Biochemist: The surface our antibody Fv covers is a patch of strands, loops and a little helix on bacterial co-chaperonin GroES.

The target sequence is: MARPKKSKIRPVPGYILVKPEAQEKTTVSGIVLPDSHEDKPQQGTVISIGNAIYDDGKEILAPCKAGDTVIYREWGGKEYKENNVELLLLKFDDIMATIQD

The starting binder is: VH: QVQLVQSGAEVKKPGASVKVSCKASGYTFTDHRMHWVRQAPGQGLEWMGYINPGFRRTKYAQNFQDRVTMTRDTSISTAYMELSRLRSDDTAVYYCARNYEPNQTGGILDYWGQGTTVTVSS VL: DIVMSQSPSSLSASVGDRVTITCKSSQSLYSYGIGNSYLAWYQQKPGKSPKLLIYWATTLKSGVPDRFSGSGSGTDFTLTISSLQPEDFATYYCQQGYGPLTFGQGTKLEIK

Here is the predicted structure of the unmutated complex.
């Protein structure tokens, strides 16, 4: 099985690097199509995870692992671009769910 | 020093649209989300949504989702909010406001524009 | 939406008084990712835009006088003015930044 290098970005403790699911495409002219008016949960694929953090002496691990599909808080994350791919740095508590199946 | 300067007051009729501008200076425009907040006369503050000008990413408050469009022009560090199908209860002061941390989660609004009064009357 | 309830709706006080304003959210605003709550306080004077005073519930914004302080975590928050000044006559708003932003209804502070 291939073991691709996912990204040069290494999340610091408490952060998760996610690739958001694509929602729309640009036209040939580069014009972004209007956003849908549908309310959809934010979803993406986990690229990498940062190390544990501590809250009140308690260790808190990332709530997911690389390769998981996650639902995350709509306000979450710092947007970043790596090789023209949009990525999202989320905090551990921005993850609301992992999607099974 | 951070400044947000908004376009001037507007008077509109019901059914029209209004587009308010917000020119930013004193910081890297593409590093901070820009929020829009309105205040009807004698009322509190109502959040409308934000744009991330670096990524053309927008999020709208649910009650504005079908009427609001937020855009930006990074070459002049300017954000825009357009509200369509205006009605009399859209009469308010409209503010742009900068998100405190660069692309940070959690909305904290550290600098505000001076406000743009929009009056909708027949 | 997260509902923010402020108390009182208005109050009158004299210069030099200690004033407290409370704010309660319908759900916890705490984030262990930042070790604090997504709660901000704003001051708005008539005809002016809001001005940020306090963020993350307890952190005073640079340039804000230290007579202002914030306390609380989770769902219950307090803004305190330790010695009221004439320029503190304003309306104060709490605001949560955990979800889609919502504001308290405001507290109008009148100086007698």
């Amino acid at each position: 099985m291939a073991r691709p290098k996912k990204s040069k970005i290494r999340p610091v403790p408490g952060y998760i690097l996610v690739k958001p699911e694509a929602q729309e495409k640009t036209t040939v002219s580069g014009i972004v199509l209007p956003d849908s008016h549908e309310d959809k949960p934010q979803q993406g694929t986990v690229i990498s995870i940062g190390n544990a953090i501590y809250d009140d002496g308690k260790e808190i691990l990332a709530p997911c692992k690389a390769g998981d599909t996650v639902i995350y808080r709509e306000w979450g994350g710092k947007e970043y671009k790596e090789n023209n791919v949009e990525l999202l740095l989320l905090k551990f508590d921005d993850i609301m769910a992992t999607i099974q199946d | 020093q951070v400044q947000l300067v908004q376009s001037g007051a507007e008077v509109k009729k019901p059914g029209a649209s209004v587009k308010v501008s917000c020119k930013a200076s004193g910081y890297t425009f593409t590093d901070h989300r820009m929020h829009w907040v309105r205040q009807a006369p004698g009322q509190g503050l109502e959040w409308m949504g934000y744009i991330n000008p670096g990524f053309r990413r927008t999020k709208y408050a649910q009650n504005f989702q079908d009427r609001v469009t937020m855009t930006r022009d990074t070459s002049i560090s300017t954000a825009y909010m357009e509200l369509s199908r205006l009605r009399s209860d859209d009469t308010a002061v409209y503010y742009c406001a900068r998100n405190y941390e660069p692309n940070q989660t959690g909305g904290i609004l550290d600098y505000w524009g001076q406000g743009t009064t929009v009056t909708v009357s027949s | 939406d997260i509902v923010m309830s402020q108390s009182p709706s208005s109050l009158s006080a004299s210069v030099g008084d200690r004033v407290t304003i409370t704010c309660k959210s319908s759900q916890s605003l705490y984030s262990y990712g930042i070790g604090n709550s997504y709660l901000a306080w704003y001051q708005q004077k008539p005809g002016k835009s809001p001005k940020l005073l306090i963020y993350w519930a307890t952190t005073l914004k640079s340039g804000v006088p230290d007579r202002f302080s914030g306390s609380g975590s989770g769902t219950d928050f307090t803004l305190t003015i330790s010695s009221l000044q004439p320029e503190d006559f304003a309306t104060y708003y709490c605001q949560q930044g955990y979800g889609p932003l919502t504001f308290g209804q405001g507290t109008k502070l009148e100086i007698k």

Structural biologist: The structures and the changes in binding are all computed, not measured at the bench. H: and L: mark the binder's heavy and light chains, each numbered sequentially; unprefixed residues are the target's.

Biochemist: The backbones of L:Gly33 and L:Tyr98 hydrogen-bond to Asp93 and Arg73, respectively. If we change L:glycine 33 to leucine and L:tyrosine 98 to aspartate, does the binder hold on differently?

Structural biologist: Yes, it is predicted to lose hold, with no reliable placement on the target. Leucine may distort the loop beside Asp93, though either substitution could be responsible.

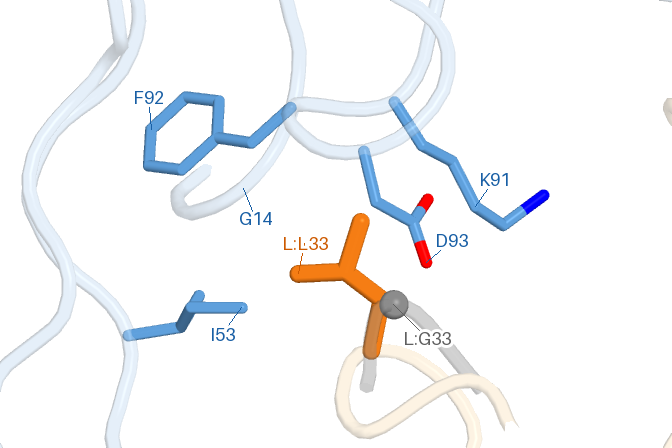
L:glycine 33 to leucine, overlaid on the earlier pose near Lys91 and Asp93, with the old residue gray, the new orange and the target blue. Each close-up shows one of several predicted models, with close polar atoms joined by dashes; a bond that most other predictions lack is treated as absent in the text.

Biochemist: H:Arg57 forms a salt bridge with Glu79, and the L:Gly99 backbone hydrogen-bonds to Trp75. With H:arginine 57 to methionine and L:glycine 99 to tyrosine, is the binder less sticky?

Structural biologist: Yes, less sticky in the prediction, and its position is uncertain. Methionine cannot form a salt bridge, and tyrosine may crowd Trp75.

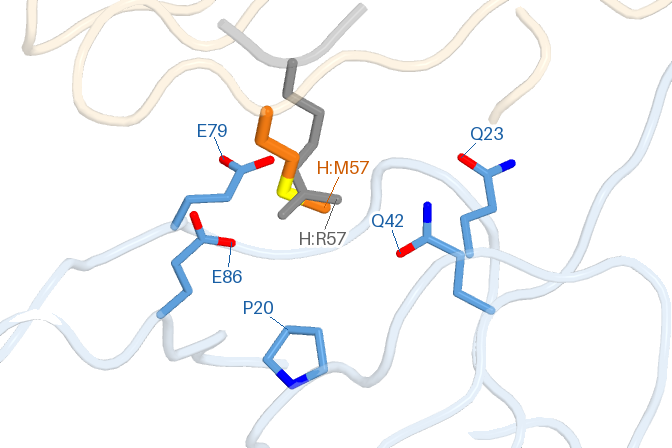
H:arginine 57 to methionine, near Gln23, Glu79 and Glu86.

Biochemist: Take H:arginine 57 to serine and L:glycine 99 to serine instead, adding L:tyrosine 30 to lysine and L:tyrosine 38 to phenylalanine. L:Tyr30 hydrogen-bonds to Asp55, while L:Tyr38 grazes Arg73 and Lys91. Would that hold more firmly?

Structural biologist: No, the modelled hold is less firm. No clear pose emerges, perhaps because polar contacts in both chains are disturbed together.

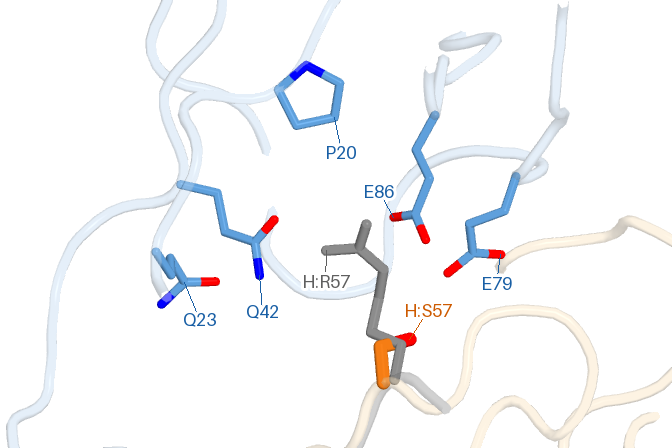
H:arginine 57 to serine, overlaid on the earlier pose near Glu79 and Glu86.

Biochemist: H:Asn52 hydrogen-bonds to Glu79, L:Ser31 to Asp93 and L:Gly99 to Trp75; H:Gln104 brushes Lys91. Do H:asparagine 52 to serine, H:glutamine 104 to aspartate, L:serine 31 to tyrosine and L:glycine 99 to serine change the hold?

Structural biologist: Yes, the computed hold weakens, leaving no contacts I can trust. Serine may fall short of Glu79, and tyrosine may be too large beside Asp93.

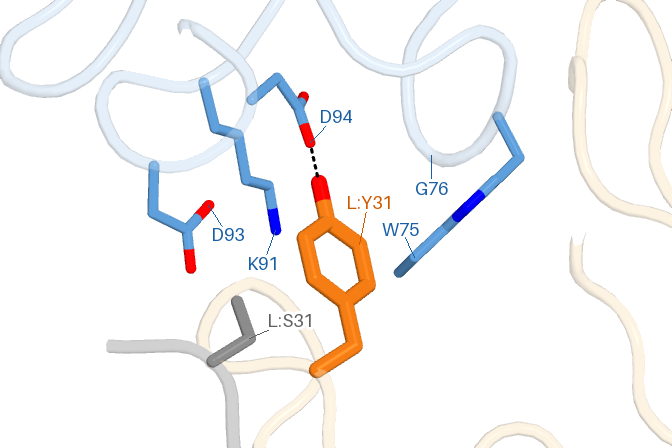
L:serine 31 to tyrosine, near Lys91 and Asp93.

Biochemist: L:Tyr32 rests against Ile53, Asp55, Ile60, Phe92 and Asp93, its backbone hydrogen-bonding to Asp93. Is the binder less sticky with L:tyrosine 32 to valine, plus L:glycine 99 to leucine beside Trp75?

Structural biologist: Yes, it is predicted to be less sticky, without a convincing pose. Valine probably cannot span the patch that the aromatic ring covers, and leucine may add crowding.

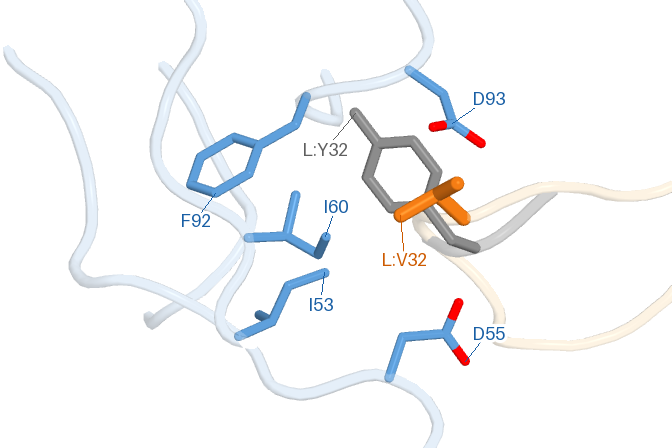
L:tyrosine 32 to valine, near Ile53, Ile60 and Phe92.

Biochemist: H:Phe55 lies across Glu79, Tyr80, Lys81 and Glu86, and L:Pro100 against Trp75. H:Asn103 skims Gly77 through Glu79; L:Gly97 has no consistent partner. Would H:phenylalanine 55 to proline, H:asparagine 103 to serine, L:glycine 97 to leucine and L:proline 100 to threonine give a firmer hold?

Structural biologist: No, a looser one is expected, and the placement is unresolved. Among several possible causes, proline removes a broad ring and may bend its loop.

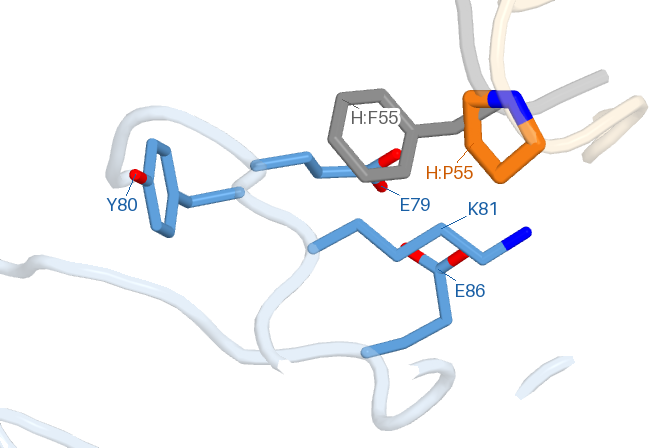
H:phenylalanine 55 to proline, near Glu79, Tyr80, Lys81 and Glu86.

Biochemist: What about H:phenylalanine 55 to methionine on that same patch, with L:tyrosine 38 to glutamine at the edge of Arg73 and Lys91? Any difference?

Structural biologist: Yes, the modelled binder loses hold and finds no dependable pose. Flexible methionine may replace a flat ring poorly, but I cannot separate its effect from glutamine's.

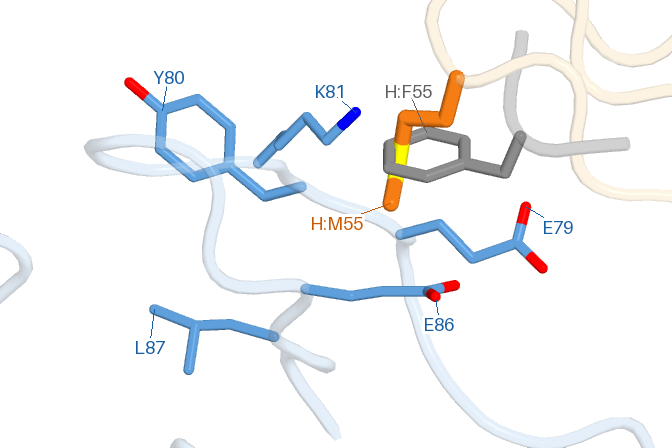
H:phenylalanine 55 to methionine, near Glu79, Tyr80 and Lys81.

Biochemist: L:Gly97 lacks a regular contact, and L:Gly99 has its backbone bond to Trp75. With L:glycine 97 to serine and L:glycine 99 to serine, is the binder less sticky?

Structural biologist: No, it is predicted to be stickier, and replaces the start as the best design so far. Both serines lightly touch Trp75, and L:Ser97 also grazes Arg73. H:His35 now meets Trp75, H:Arg57 trades its Glu79 salt bridge for packing against Gln23, and the H:Thr58 backbone bonds to Gln23. H:Lys59 leaves Trp75, and H:Thr105 leaves Gly76. The benefit therefore looks indirect, a resettling of the interface.

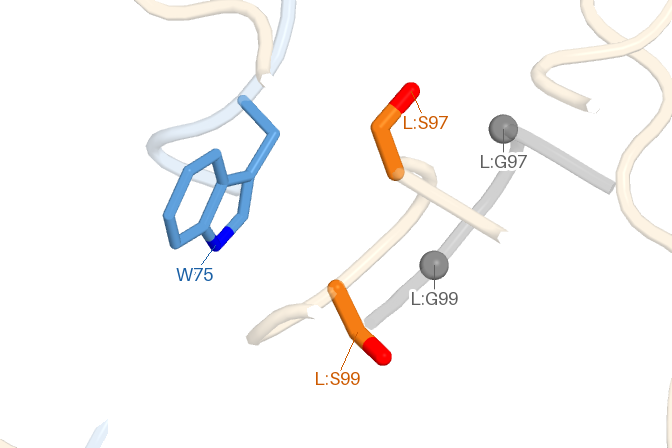
L:glycine 97 to serine and L:glycine 99 to serine, with Trp75.

Biochemist: In that design, H:Gly54 just reaches Lys81, and L:Ser31 still bonds to Asp93. Would H:glycine 54 to leucine and L:serine 31 to tyrosine hold more firmly?

Structural biologist: No, less firmly by the prediction, with no settled pose. Both variants carrying L:Tyr31 fare worse, suggesting that a small hydroxyl side chain suits Asp93, though neither isolates it.

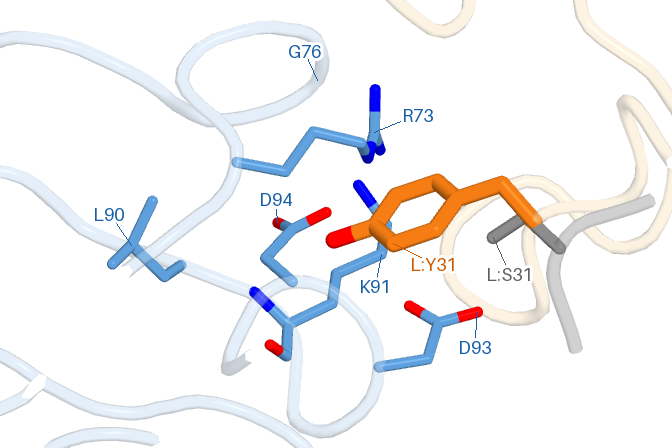
L:serine 31 to tyrosine, overlaid on the earlier pose near Lys91 and Asp93.

Biochemist: H:Arg57 leans on Gln23, H:Gln104 on Lys78 and L:Ile34 on Lys91; H:Arg56 has no lasting contact. Do H:arginine 56 to lysine, H:arginine 57 to serine, H:glutamine 104 to serine and L:isoleucine 34 to leucine alter the hold?

Structural biologist: Yes, the computed hold improves, and all four carry forward. H:Lys56 stays unengaged, while H:Ser57 brushes Glu86, H:Ser104 skims Gly77 through Glu79, and L:Leu34 grazes Lys91. Although L:Tyr38 loses its packing against Arg73, H:Lys59 regains Trp75 and H:Glu101 forms a salt bridge with Lys78. The smaller H:Ser104 may make room for that pairing.

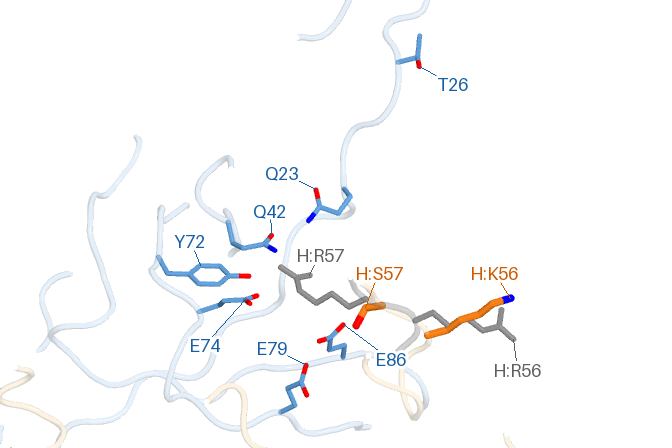
H:arginine 57 to serine and H:arginine 56 to lysine, with Gln23, Glu79 and Glu86.

Biochemist: Now H:Ser57 brushes Glu86, and H:Asn103 bonds to Glu79, backbone to backbone. With H:serine 57 to arginine and H:asparagine 103 to aspartate, is the binder less sticky?

Structural biologist: Yes, less sticky as modelled, so neither is kept. The pose shifts: H:Arg57 forms salt bridges with Glu79 and Glu86, but H:Asp103 disengages. H:Arg33 gains a bond to Gly77 and L:Tyr30 to Asp55, yet H:Arg33 and H:Tyr50 lose their polar links to Glu74, and H:His35 leaves Trp75. Repulsion between aspartate and Glu79 could drive this.

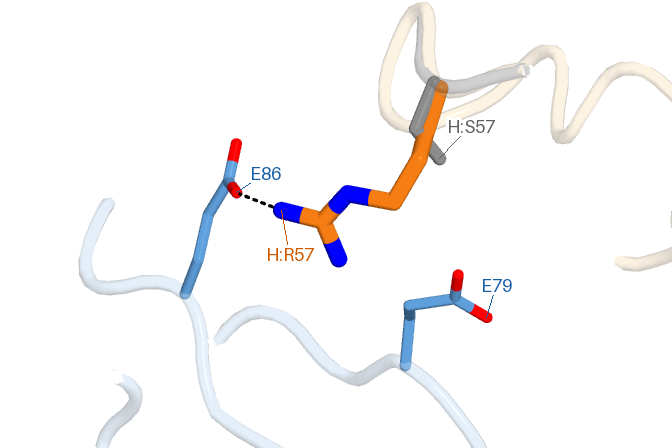
H:serine 57 to arginine, near Glu79 and Glu86, with the earlier binder overlaid on the new pose.

Biochemist: H:Thr105 hydrogen-bonds to the backbones of Glu74, Gly76 and Gly77, nestling against Gly77 and Glu79. Would H:threonine 105 to histidine, with L:serine 31 to histidine at the Asp93 contact, hold more firmly?

Structural biologist: No, the predicted hold is far weaker, with no credible placement. Histidine rings probably cannot fit where these small hydroxyl side chains approach the target closely.

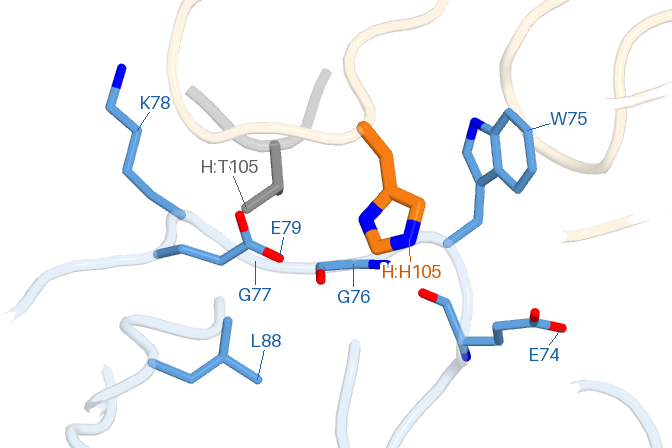
H:threonine 105 to histidine, near Glu74, Gly76, Gly77 and Glu79.

Biochemist: H:Asn52 bonds to Glu79; L:Tyr32 covers Ile53, Ile60 and Asp93 and keeps its backbone bond. Do H:asparagine 52 to serine and L:tyrosine 32 to serine change the hold?

Structural biologist: Yes, the computed loss is large, and the pose becomes uncertain. Shortening both side chains plausibly weakens separate anchors at once.

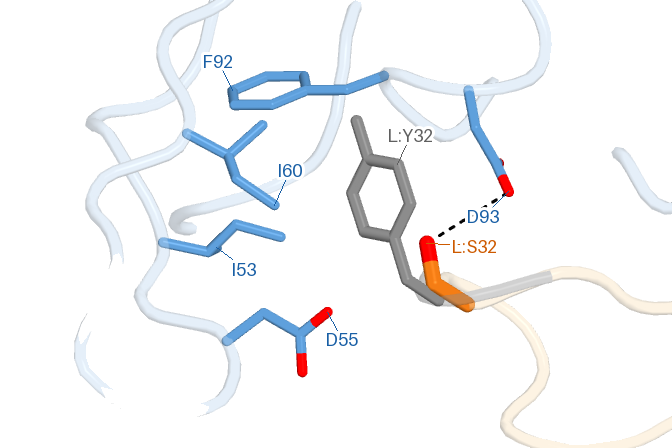
L:tyrosine 32 to serine, near Ile53, Ile60 and Asp93.

Biochemist: With H:Ser57 grazing Glu86 and L:Pro100 against Trp75, do H:serine 57 to arginine and L:proline 100 to serine make the binder less sticky?

Structural biologist: No, stickier in the prediction, making this the best design so far. H:Arg57 bonds to the Glu21 backbone, lies against Gln23 and forms a salt bridge with Glu86; L:Ser100 only brushes Trp75. Arginine's reach and charge probably help, which points to H:Asp103 as the earlier problem, although L:Ser100 may contribute here too.

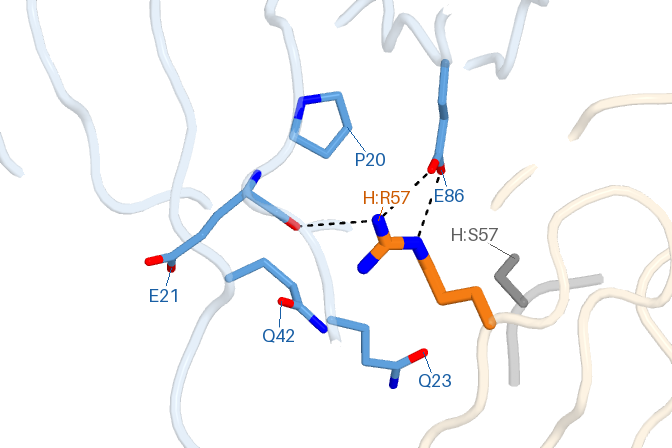
H:serine 57 to arginine, near Glu21, Gln23 and Glu86.

Biochemist: From there, L:Gly33 lightly touches Lys91 and Asp93, and L:Tyr98 rests on Arg73. Would L:glycine 33 to serine and L:tyrosine 98 to lysine hold more firmly?

Structural biologist: No, far less firmly as modelled. L:Ser33 packs against Lys91 and hydrogen-bonds to Asp93, but L:Lys98 sets a positive charge against Arg73, and H:Phe55 loses its packing against Glu79. Repulsion likely outweighs the added bonds.

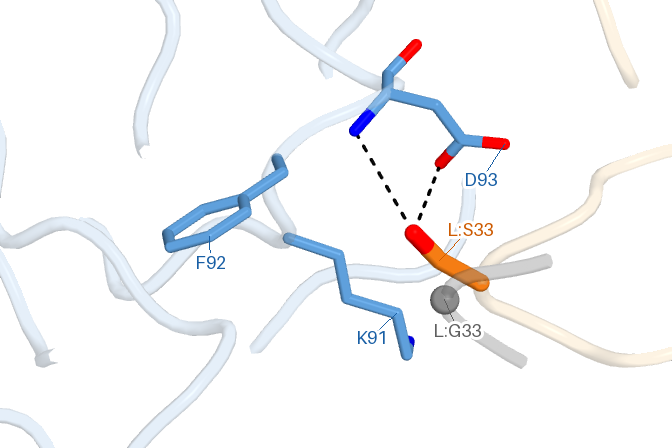
L:glycine 33 to serine, near Lys91, Phe92 and Asp93.

Biochemist: Which design is best overall?

Structural biologist: The one carrying H:Lys56, H:Ser104, L:Leu34, L:Ser97, L:Ser99 and L:Ser100, with H:Arg57 restored. Its predicted binding is far better than the start's, with moderate confidence in the interface.

Its sequence is: VH: QVQLVQSGAEVKKPGASVKVSCKASGYTFTDHRMHWVRQAPGQGLEWMGYINPGFKRTKYAQNFQDRVTMTRDTSISTAYMELSRLRSDDTAVYYCARNYEPNSTGGILDYWGQGTTVTVSS VL: DIVMSQSPSSLSASVGDRVTITCKSSQSLYSYGLGNSYLAWYQQKPGKSPKLLIYWATTLKSGVPDRFSGSGSGTDFTLTISSLQPEDFATYYCQQSYSSLTFGQGTKLEIK

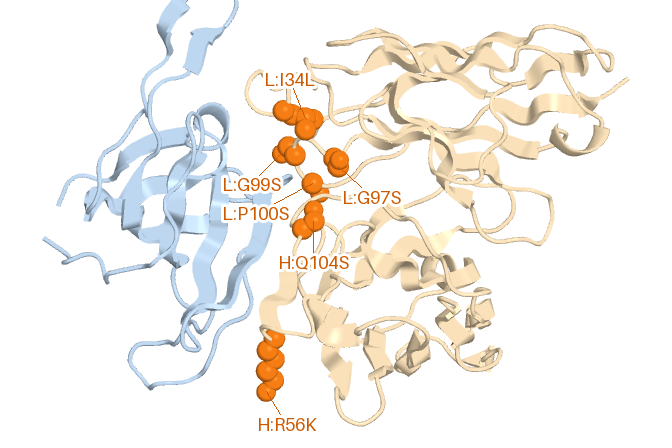
The final complex, with the target pale blue, the binder pale orange and side chains that differ from the start as orange spheres.

Biochemist: So what does this target want from a binder?

Structural biologist: The predictions favor rings around Trp75, from H:His35, H:Trp47 and H:Tyr50, with small serines nearby at L:97, L:99 and L:100. They also favor aromatic packing by L:Tyr32 over Ile53, Ile60 and Phe92, H:Phe55 against Lys81, and L:Tyr98 against Arg73.

Charges are best paired: H:Arg33 with Glu74 and Glu79, H:Arg57 with Glu86, H:Lys59 with Asp39, and H:Glu101 with Lys78. Compact polar residues supply close hydrogen bonds: H:Thr105 to the backbone around Gly76, H:Asn52 and the H:Asn103 backbone to Glu79, and L:Ser31 to Asp93.

The predictions disfavor bulk at L:31, L:99 and H:105, losing the rings at L:32 and H:55, and like charges facing Arg73 or Glu79. Since every variant combines substitutions, each of these preferences remains an inference.